# An antibody Fv against a KTSC domain-containing protein

A tyrosine on a helix stands out at this site on the target, a KTSC domain-containing protein from Flavobacteriaceae. Its ring offers a broad packing surface, and its hydroxyl can form hydrogen bonds.

Target sequence: MERYRNSSGNSPITHFHISDNSISVWFKDGKKNPYIYPVYEIGNYHFQQLIQRAISGKGLSSYINQNVRNDFIK

Starting antibody: VH: QVQLQESGPGLVKPSETLSLTCTVSGGSISSGNHQWGWIRQPPGKGLEWIGSIADEENIFYNPSLKSRVTISVDTSKNQFSLKMNSMTAADTAVYYCARWGPPPRRRRRRRPQDDFAYWGQGTLVTVSS VL: QSALTQPPSVSGAPGQRVAISCTGSSANGGRFPLFHWYQQLPRTAPKLLIYGNSNRASGVPDRFSGSQSGTSASLVITGLQPEDEADYFCQSLDIKQLLQVFGTGTKVTVL

Structure prediction before any mutation:
Amino acid sequence: MERYRNSSGNSPITHFHISDNSISVWFKDGKKNPYIYPVYEIGNYHFQQLIQRAISGKGLSSYINQNVRNDFIK
Amino acid sequence: QVQLQESGPGLVKPSETLSLTCTVSGGSISSGNHQWGWIRQPPGKGLEWIGSIADEENIFYNPSLKSRVTISVDTSKNQFSLKMNSMTAADTAVYYCARWGPPPRRRRRRRPQDDFAYWGQGTLVTVSS
Amino acid sequence: QSALTQPPSVSGAPGQRVAISCTGSSANGGRFPLFHWYQQLPRTAPKLLIYGNSNRASGVPDRFSGSQSGTSASLVITGLQPEDEADYFCQSLDIKQLLQVFGTGTKVTVL
Repeated sequence: MERYRNSSGNSPITHFHISDNSISVWFKDGKKNPYIYPVYEIGNYHFQQLIQRAISGKGLSSYINQNVRNDFIK
Repeated sequence: QVQLQESGPGLVKPSETLSLTCTVSGGSISSGNHQWGWIRQPPGKGLEWIGSIADEENIFYNPSLKSRVTISVDTSKNQFSLKMNSMTAADTAVYYCARWGPPPRRRRRRRPQDDFAYWGQGTLVTVSS
Repeated sequence: QSALTQPPSVSGAPGQRVAISCTGSSANGGRFPLFHWYQQLPRTAPKLLIYGNSNRASGVPDRFSGSQSGTSASLVITGLQPEDEADYFCQSLDIKQLLQVFGTGTKVTVL
């Protein structure tokens, strides 16, 4: 579990974890933490975008909301 | 339909900087969650990813090339560019620009399309004295 | 260093079946969750053929199919036709390095 840098200061995301086939995201007031996004559900493009934005510390929450909002494991 | 076209010099001298531009038509660089990438292919060899740009804060480079590569976007011209310093004969290749597109809208029976689906024609860059 | 290894060449007569393997290196800790395939005709840009292991891109005939098992992927061409003579590349993301890796390439020759 790694801290999200939150470079903007405005993201609700606090932590993330990258595994071989999923990325897990923790939200400050999240009811279902962690939110787990598996690669074979969201595809390689979204998976790389989530990883890249998690590591950069910018744009992860907005990307999730726009592209994969409901694609976490229930 | 999106189309991509590379432009720039076909001949570069050793130690000089390569500058290539990709012009995008039939779509906007700023309208979607795409990555805009550069890939090269040395003659008779395989494909090598150089890097991709999603936005000004999310630029990703091949680690082996990172020290001498810059990728940027000019949204007013609907273009993105590659700059590669310190060119050598080993950098002679066809250079392609490409869009890494978002998947189609999710449906129960469809998988997302999530790879380099749109490529330019490529431009040969020769490094020779 | 991350690598996707393919055979340099395969061949078949018209109407026959050929298969192309793509094997990711596991020794360097690299992981390749999904595989994609490109066809490159002579003097042209690569064209997306198969994405997400097994989905055909728009306009790709049914005789092209893809699959994945463990750290390897396979492209199969059945009913081989003269126009299938091309180079074929797999591609995947090395999630450890955030590196797009293309396979070494396979030349398909139609006899």

Numbering runs sequentially along each chain, not by an antibody scheme. Every structure and effect here is computed rather than measured, with each outcome resting on a model's assessment of the predicted interface.

Initially, heavy-chain Gln35, Trp100 and Pro102 surround that tyrosine, target Tyr45, while light-chain Ile95 and Leu98 cover target Ile51 and Ile55. Each round edits the parent, the best design so far.

## Round 1

Problem: Light-chain Ser92, in CDR-L3, has no stable target contact. Does predicted binding get worse or better with Ser92Thr?

Solution: Better, most likely. Threonine also lacks a stable contact, but neighbouring light-chain Leu93 gains target Ile51, while heavy-chain Asp55 loses its salt bridge to target Arg53. The branched side chain may help shape the loop. This variant becomes the parent.

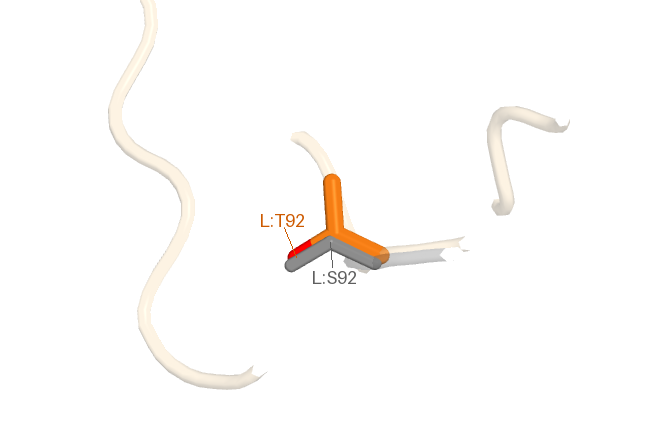
Light-chain Ser92Thr is overlaid on the new pose, old side chain gray and new orange, with no target residue (blue elsewhere) near enough to draw. Throughout, dashed lines are the polar contacts of just the one model drawn; a bond that most other predictions lack is treated as absent in the text.

## Round 2

Problem: Heavy-chain Phe60 rests on target Gln52, and heavy-chain Pro112 grazes target Asn44. Give a verdict on Phe60His/Pro112His: tighter, looser, or the same predicted binding?

Solution: Looser, so the parent stays. The antibody shifts, heavy-chain His60 only brushes target Gln52, and heavy-chain His112 holds no contact. The smaller, more polar ring at position 60 may pack less well, though either edit could be responsible.

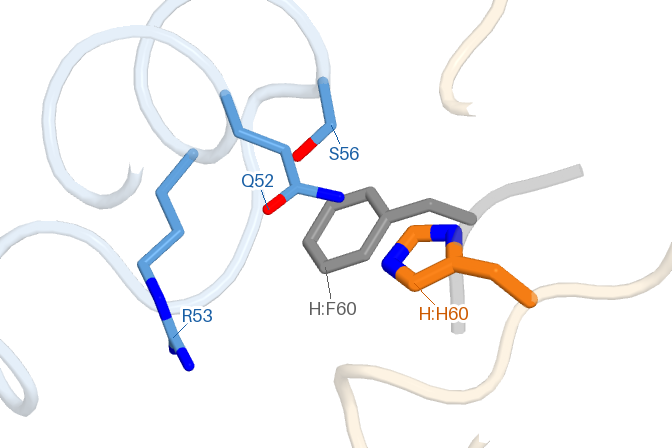
Heavy-chain Phe60His appears with target Gln52, Arg53 and Ser56.

## Round 3

Problem: Heavy-chain Glu57, in CDR-H2, makes a backbone hydrogen bond to target Lys58. Is Glu57Tyr predicted to bind more tightly than the parent?

Solution: No; modelled binding is weaker, and the edit is dropped. Tyrosine packs against the lysine instead, and the shifted pose loses two heavy-chain contacts with target Tyr45. An acid may suit this positively charged neighbourhood better than a bulky ring.

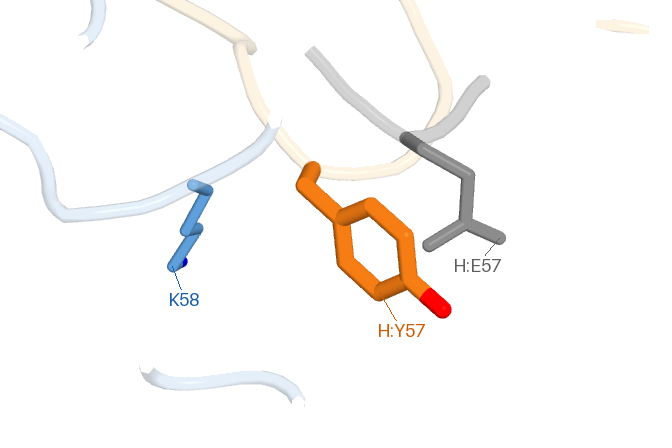
Heavy-chain Glu57Tyr appears with target Lys58.

## Round 4

Problem: Light-chain Pro33, in CDR-L1, lies against target Ile51. Does predicted binding get worse or better with Pro33Asn?

Solution: Worse, most likely. Asparagine finds no lasting partner, the antibody moves, and light-chain Leu34 loses target Phe47. A polar amide is probably a poor match for this hydrophobic patch. The parent stays.

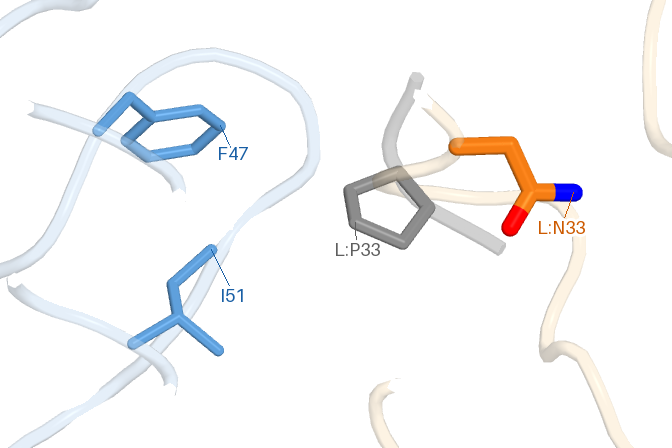
Light-chain Pro33Asn appears with target Phe47 and Ile51.

## Round 5

Problem: Heavy-chain Glu57 bonds to target Lys58, heavy-chain Gly101 and Asp115 graze target Tyr45 and Gln48 respectively, and light-chain Leu93 meets target Ile51. Judge heavy-chain Glu57Asp/Gly101Glu/Asp115Ile with light-chain Leu93Lys: tighter, looser, or the same predicted binding?

Solution: Much looser, and the variant is discarded. No reliable pose emerges, so contacts cannot explain the loss. Placing charges near the target's ring and isoleucine could be costly, but this round isolates no edit.

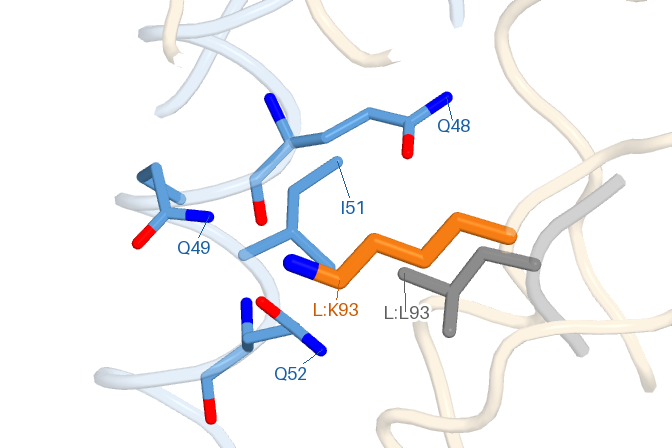
Light-chain Leu93Lys is overlaid on the parent's pose beside target Gln48, Gln49, Ile51 and Gln52.

## Round 6

Problem: Heavy-chain Asn58 touches target Arg53. Heavy-chain Trp100 and Pro102 share target Tyr45, the tryptophan also reaching target Gln48 and Gln52. Light-chain Leu34 covers target Asn44 and Phe47. Does heavy-chain Asn58Tyr/Trp100His/Pro102Ala with light-chain Leu34Ile bind more tightly than the parent?

Solution: No; predicted binding is far weaker, and the antibody cannot be placed with confidence. Shrinking two CDR-H3 side chains around the target tyrosine plausibly removes support, although any of the four edits may contribute. The parent stays.

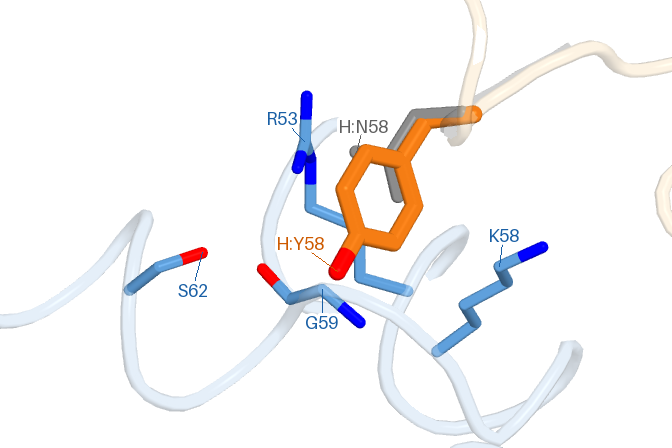
Heavy-chain Asn58Tyr is overlaid on the parent's pose beside target Arg53, Lys58, Gly59 and Ser62.

## Round 7

Problem: Light-chain Leu34 contacts target Asn44 and Phe47, while light-chain Gly52, in CDR-L2, skims that asparagine. Does predicted binding get worse or better with Leu34Tyr/Gly52Leu?

Solution: Much worse, most likely. Both new side chains meet target Asn44, and the tyrosine also reaches target Val39. The pose moves, breaking hydrogen bonds to target Asn67 and Gln48. Enlarging both residues together may crowd this corner. The parent stays.

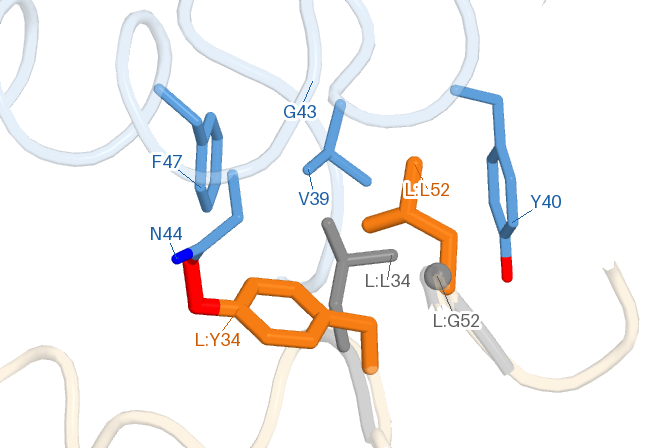
Light-chain Leu34Tyr/Gly52Leu is overlaid on the new pose near target Val39, Asn44 and Phe47.

## Round 8

Problem: Heavy-chain Asn58 meets target Arg53, heavy-chain Gly101 and Pro102 border target Tyr45, and light-chain Leu34 covers target Asn44 and Phe47. Judge heavy-chain Asn58Asp/Gly101Ser/Pro102Val with light-chain Leu34His: tighter, looser, or the same predicted binding?

Solution: Far looser, so none is kept. The pose is too uncertain to yield contacts. Replacing a glycine-proline pair may distort CDR-H3, but the other edits cannot be excluded.

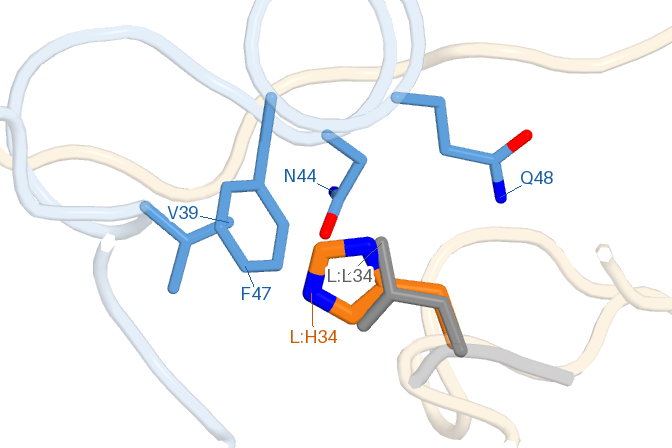
Light-chain Leu34His is overlaid on the parent's pose beside target Val39, Asn44, Phe47 and Gln48.

## Round 9

Problem: Heavy-chain Asn58 leans on target Arg53, and light-chain Pro33 on target Ile51. Does heavy-chain Asn58Ser with light-chain Pro33Leu bind more tightly than the parent?

Solution: No, predicted binding is essentially unchanged, and the parent stays. Serine hydrogen-bonds to target Arg53, while leucine settles against target Asp20 and Phe47. Set beside round 4, this suggests that light-chain position 33 needs nonpolar character more than proline itself.

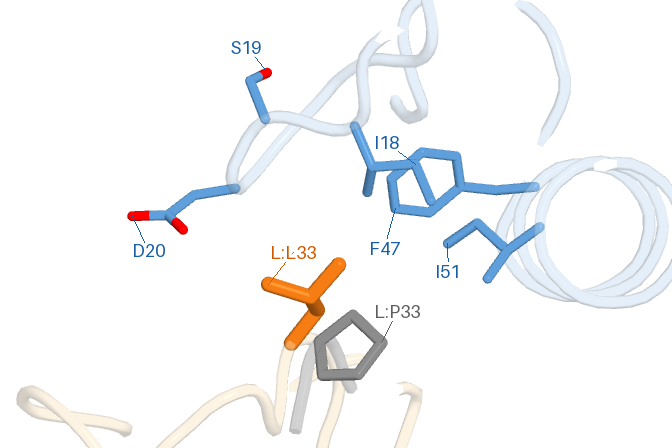
Light-chain Pro33Leu appears with target Ile18, Asp20, Phe47 and Ile51.

## Round 10

Problem: Heavy-chain Asn33, in CDR-H1, touches target Tyr63, hydrogen-bonds to target Asn67 and makes a backbone bond to target Tyr45. Light-chain Leu93 meets target Ile51. Does predicted binding get worse or better with heavy-chain Asn33Leu and light-chain Leu93Val?

Solution: Worse, most likely. In a shifted pose, heavy-chain Leu33 retains only the backbone bond, and light-chain Val93 meets target Gln48 instead. Leucine cannot replace the amide's hydrogen bond, a plausible cost, though the valine may also matter. Both edits are dropped.

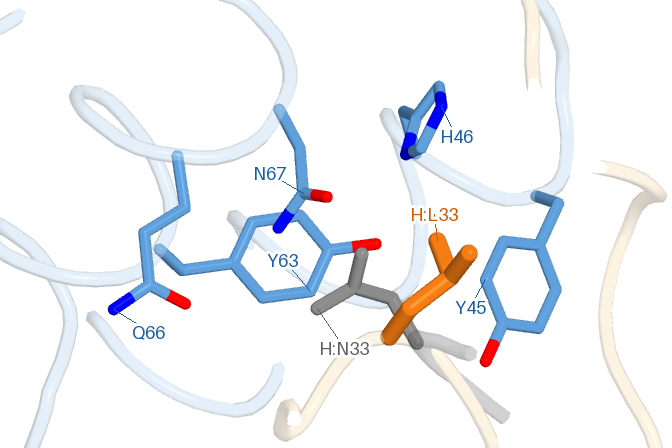
Heavy-chain Asn33Leu appears with target Tyr45, Tyr63 and Asn67.

## Round 11

Problem: Heavy-chain Gly101 only grazes target Tyr45. Give a verdict on Gly101Glu alone: tighter, looser, or the same predicted binding?

Solution: Much looser. Glutamate still scarcely reaches the tyrosine, and the antibody shifts, losing the backbone bonds from heavy-chain Asn33 and Gln35 to it. Glycine probably provides room or a backbone shape that other residues cannot. This edit could account for much of round 5's loss. The parent stays.

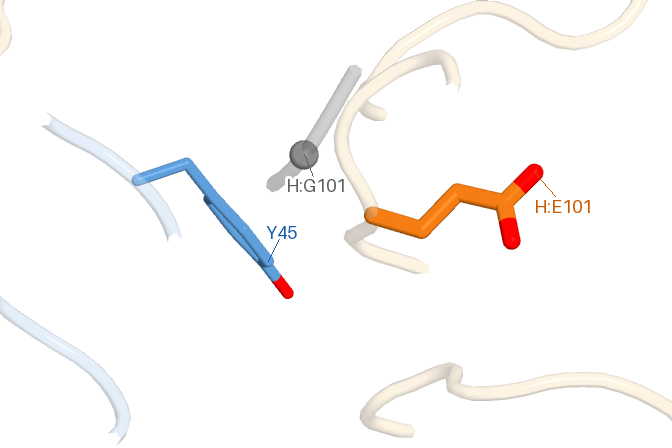
Heavy-chain Gly101Glu appears with target Tyr45.

## Round 12

Problem: Heavy-chain His34 brushes target Tyr45, and heavy-chain Phe60 rests on target Gln52. Light-chain Leu34 covers target Asn44 and Phe47, while light-chain Gln100 skims target Gln48 and Gln52. Does heavy-chain His34Pro/Phe60Tyr with light-chain Leu34Tyr/Gln100Trp bind more tightly than the parent?

Solution: Yes, it is predicted to, and all four edits carry forward. Heavy-chain Pro34 lightly touches target Tyr45 and Gln49, and heavy-chain Tyr60 keeps target Gln52. Light-chain Tyr34 and Trp100 both press on target Gln48, with the tyrosine also on target Phe47. The salt bridge to target Arg53 returns as one to target Asp20 disappears.

Broader aromatic packing may help, but no single edit earns the credit. Light-chain Leu34Tyr also featured in round 7, suggesting that the trouble there involved light-chain Gly52Leu or the pairing.

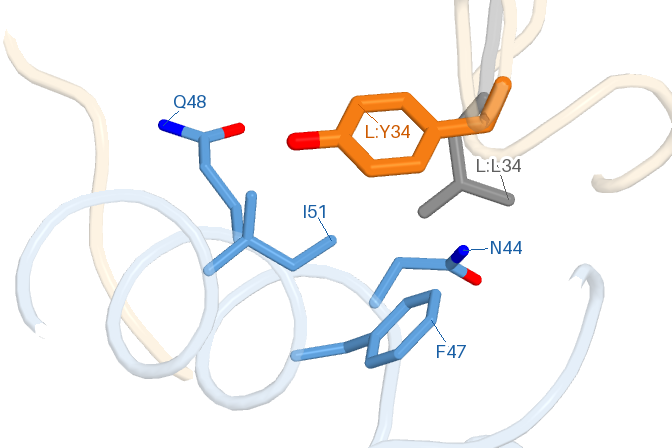
Light-chain Leu34Tyr appears with target Asn44, Phe47, Gln48 and Ile51.

## Round 13

Problem: Heavy-chain Pro34 and Gly101 both skim target Tyr45, the proline also brushing target Gln49. Does predicted binding get worse or better with Pro34Leu/Gly101Tyr?

Solution: Much worse, most likely, so the parent stays. The new residues make the same faint contacts, which leaves the loss unexplained. Strain from replacing the glycine would fit rounds 5, 8 and 11, though losing the proline may contribute.

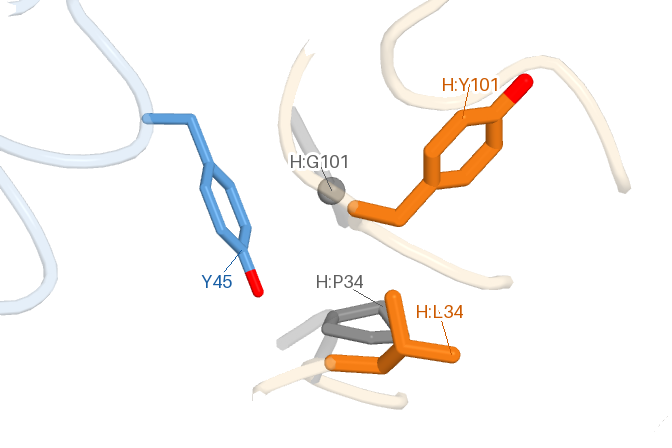
Heavy-chain Pro34Leu/Gly101Tyr appears with target Tyr45.

## Round 14

Problem: Heavy-chain Trp100 lies against target Tyr45. Give a verdict on Trp100Tyr: tighter, looser, or the same predicted binding?

Solution: Looser. The smaller ring hardly reaches target Tyr45, and this lost packing apparently outweighs new light-chain contacts with target Asp20 and Asn44. The parent stays.

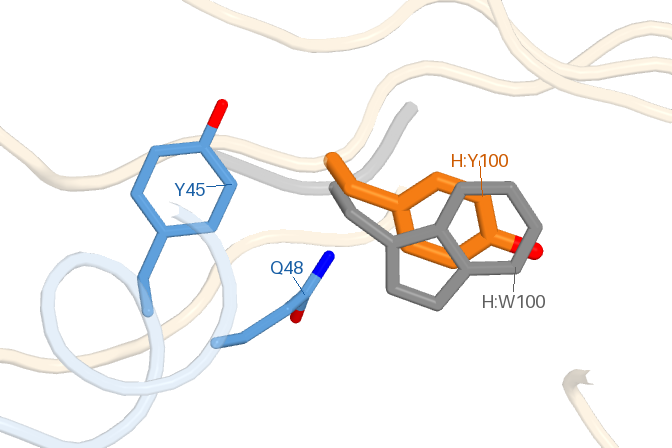
Heavy-chain Trp100Tyr appears with target Tyr45 and Gln48.

## Round 15

Problem: Heavy-chain Trp100 and Phe116, near opposite ends of CDR-H3, both rest on target Tyr45. Does Trp100Tyr/Phe116Glu bind more tightly than the parent?

Solution: Yes, modelled binding is tighter, and both edits are kept. Heavy-chain Tyr100 now sits against target Tyr45, although heavy-chain Glu116 has no lasting target contact. Heavy-chain Pro112 gains packing with target Gly43, and heavy-chain Asp115 and Glu57 gain hydrogen bonds to target Asn44 and Lys58 respectively.

Comparison with round 14 credits Phe116Glu, at least alongside Trp100Tyr. Removing the phenyl ring may let the loop settle closer to the target.

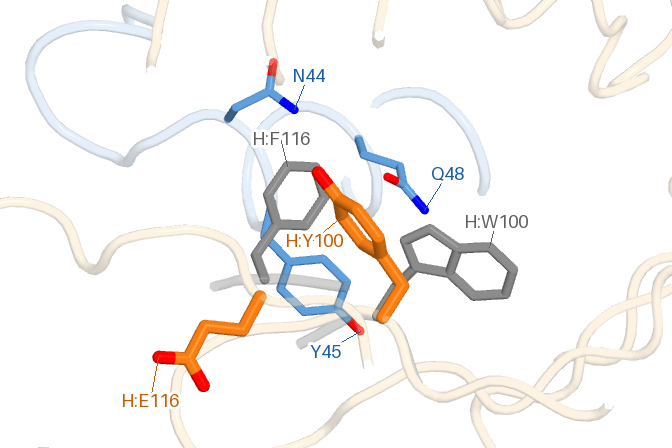
Heavy-chain Trp100Tyr/Phe116Glu appears with target Asn44, Tyr45 and Gln48.

## The resulting design

Round 15 gives the best design, predicted to bind far better than the start, with a confidently modelled interface. It carries heavy-chain His34Pro/Phe60Tyr/Trp100Tyr/Phe116Glu and light-chain Leu34Tyr/Ser92Thr/Gln100Trp.

Final antibody: VH: QVQLQESGPGLVKPSETLSLTCTVSGGSISSGNPQWGWIRQPPGKGLEWIGSIADEENIYYNPSLKSRVTISVDTSKNQFSLKMNSMTAADTAVYYCARYGPPPRRRRRRRPQDDEAYWGQGTLVTVSS VL: QSALTQPPSVSGAPGQRVAISCTGSSANGGRFPYFHWYQQLPRTAPKLLIYGNSNRASGVPDRFSGSQSGTSASLVITGLQPEDEADYFCQTLDIKQLLWVFGTGTKVTVL

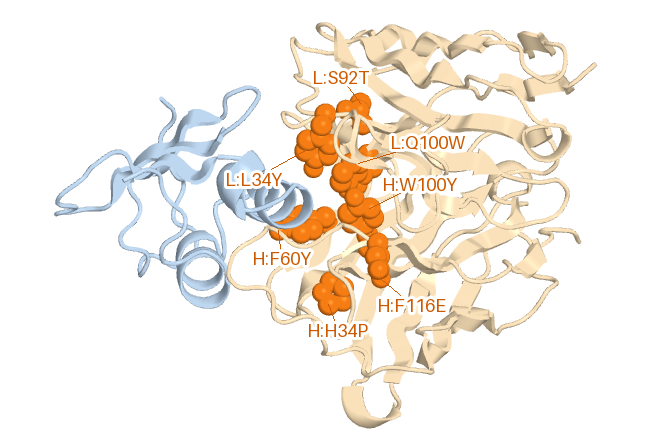
The whole complex shows the target in pale blue, the antibody in pale orange and the edited side chains as orange spheres.

## What this target wants

The predictions favor enclosing target Tyr45 with an aromatic ring at heavy-chain position 100, proline at 102 and glycine between them. Amides at heavy-chain positions 33 and 35 add hydrogen bonds to target Asn67, Gln49 and Gln52. Heavy-chain Tyr100 is favored only in company with heavy-chain Glu116.

Along the helix, the favored design sets aromatic rings at light-chain positions 34 and 100 and heavy-chain position 60 against target Phe47, Gln48 and Gln52. Nonpolar light-chain Pro33, Ile95 and Leu98 cover target Ile51 and Ile55, with light-chain Thr92 apparently helping indirectly. At the edges, heavy-chain Asp55 and light-chain Arg31 pair with target Arg53 and Asp20, although each bridge is lost in one improved variant.

Above all, the predictions argue against replacing heavy-chain Gly101. They also disfavor asparagine at light-chain position 33, tyrosine at heavy-chain position 57, and added bulk at light-chain positions 34 and 52 together.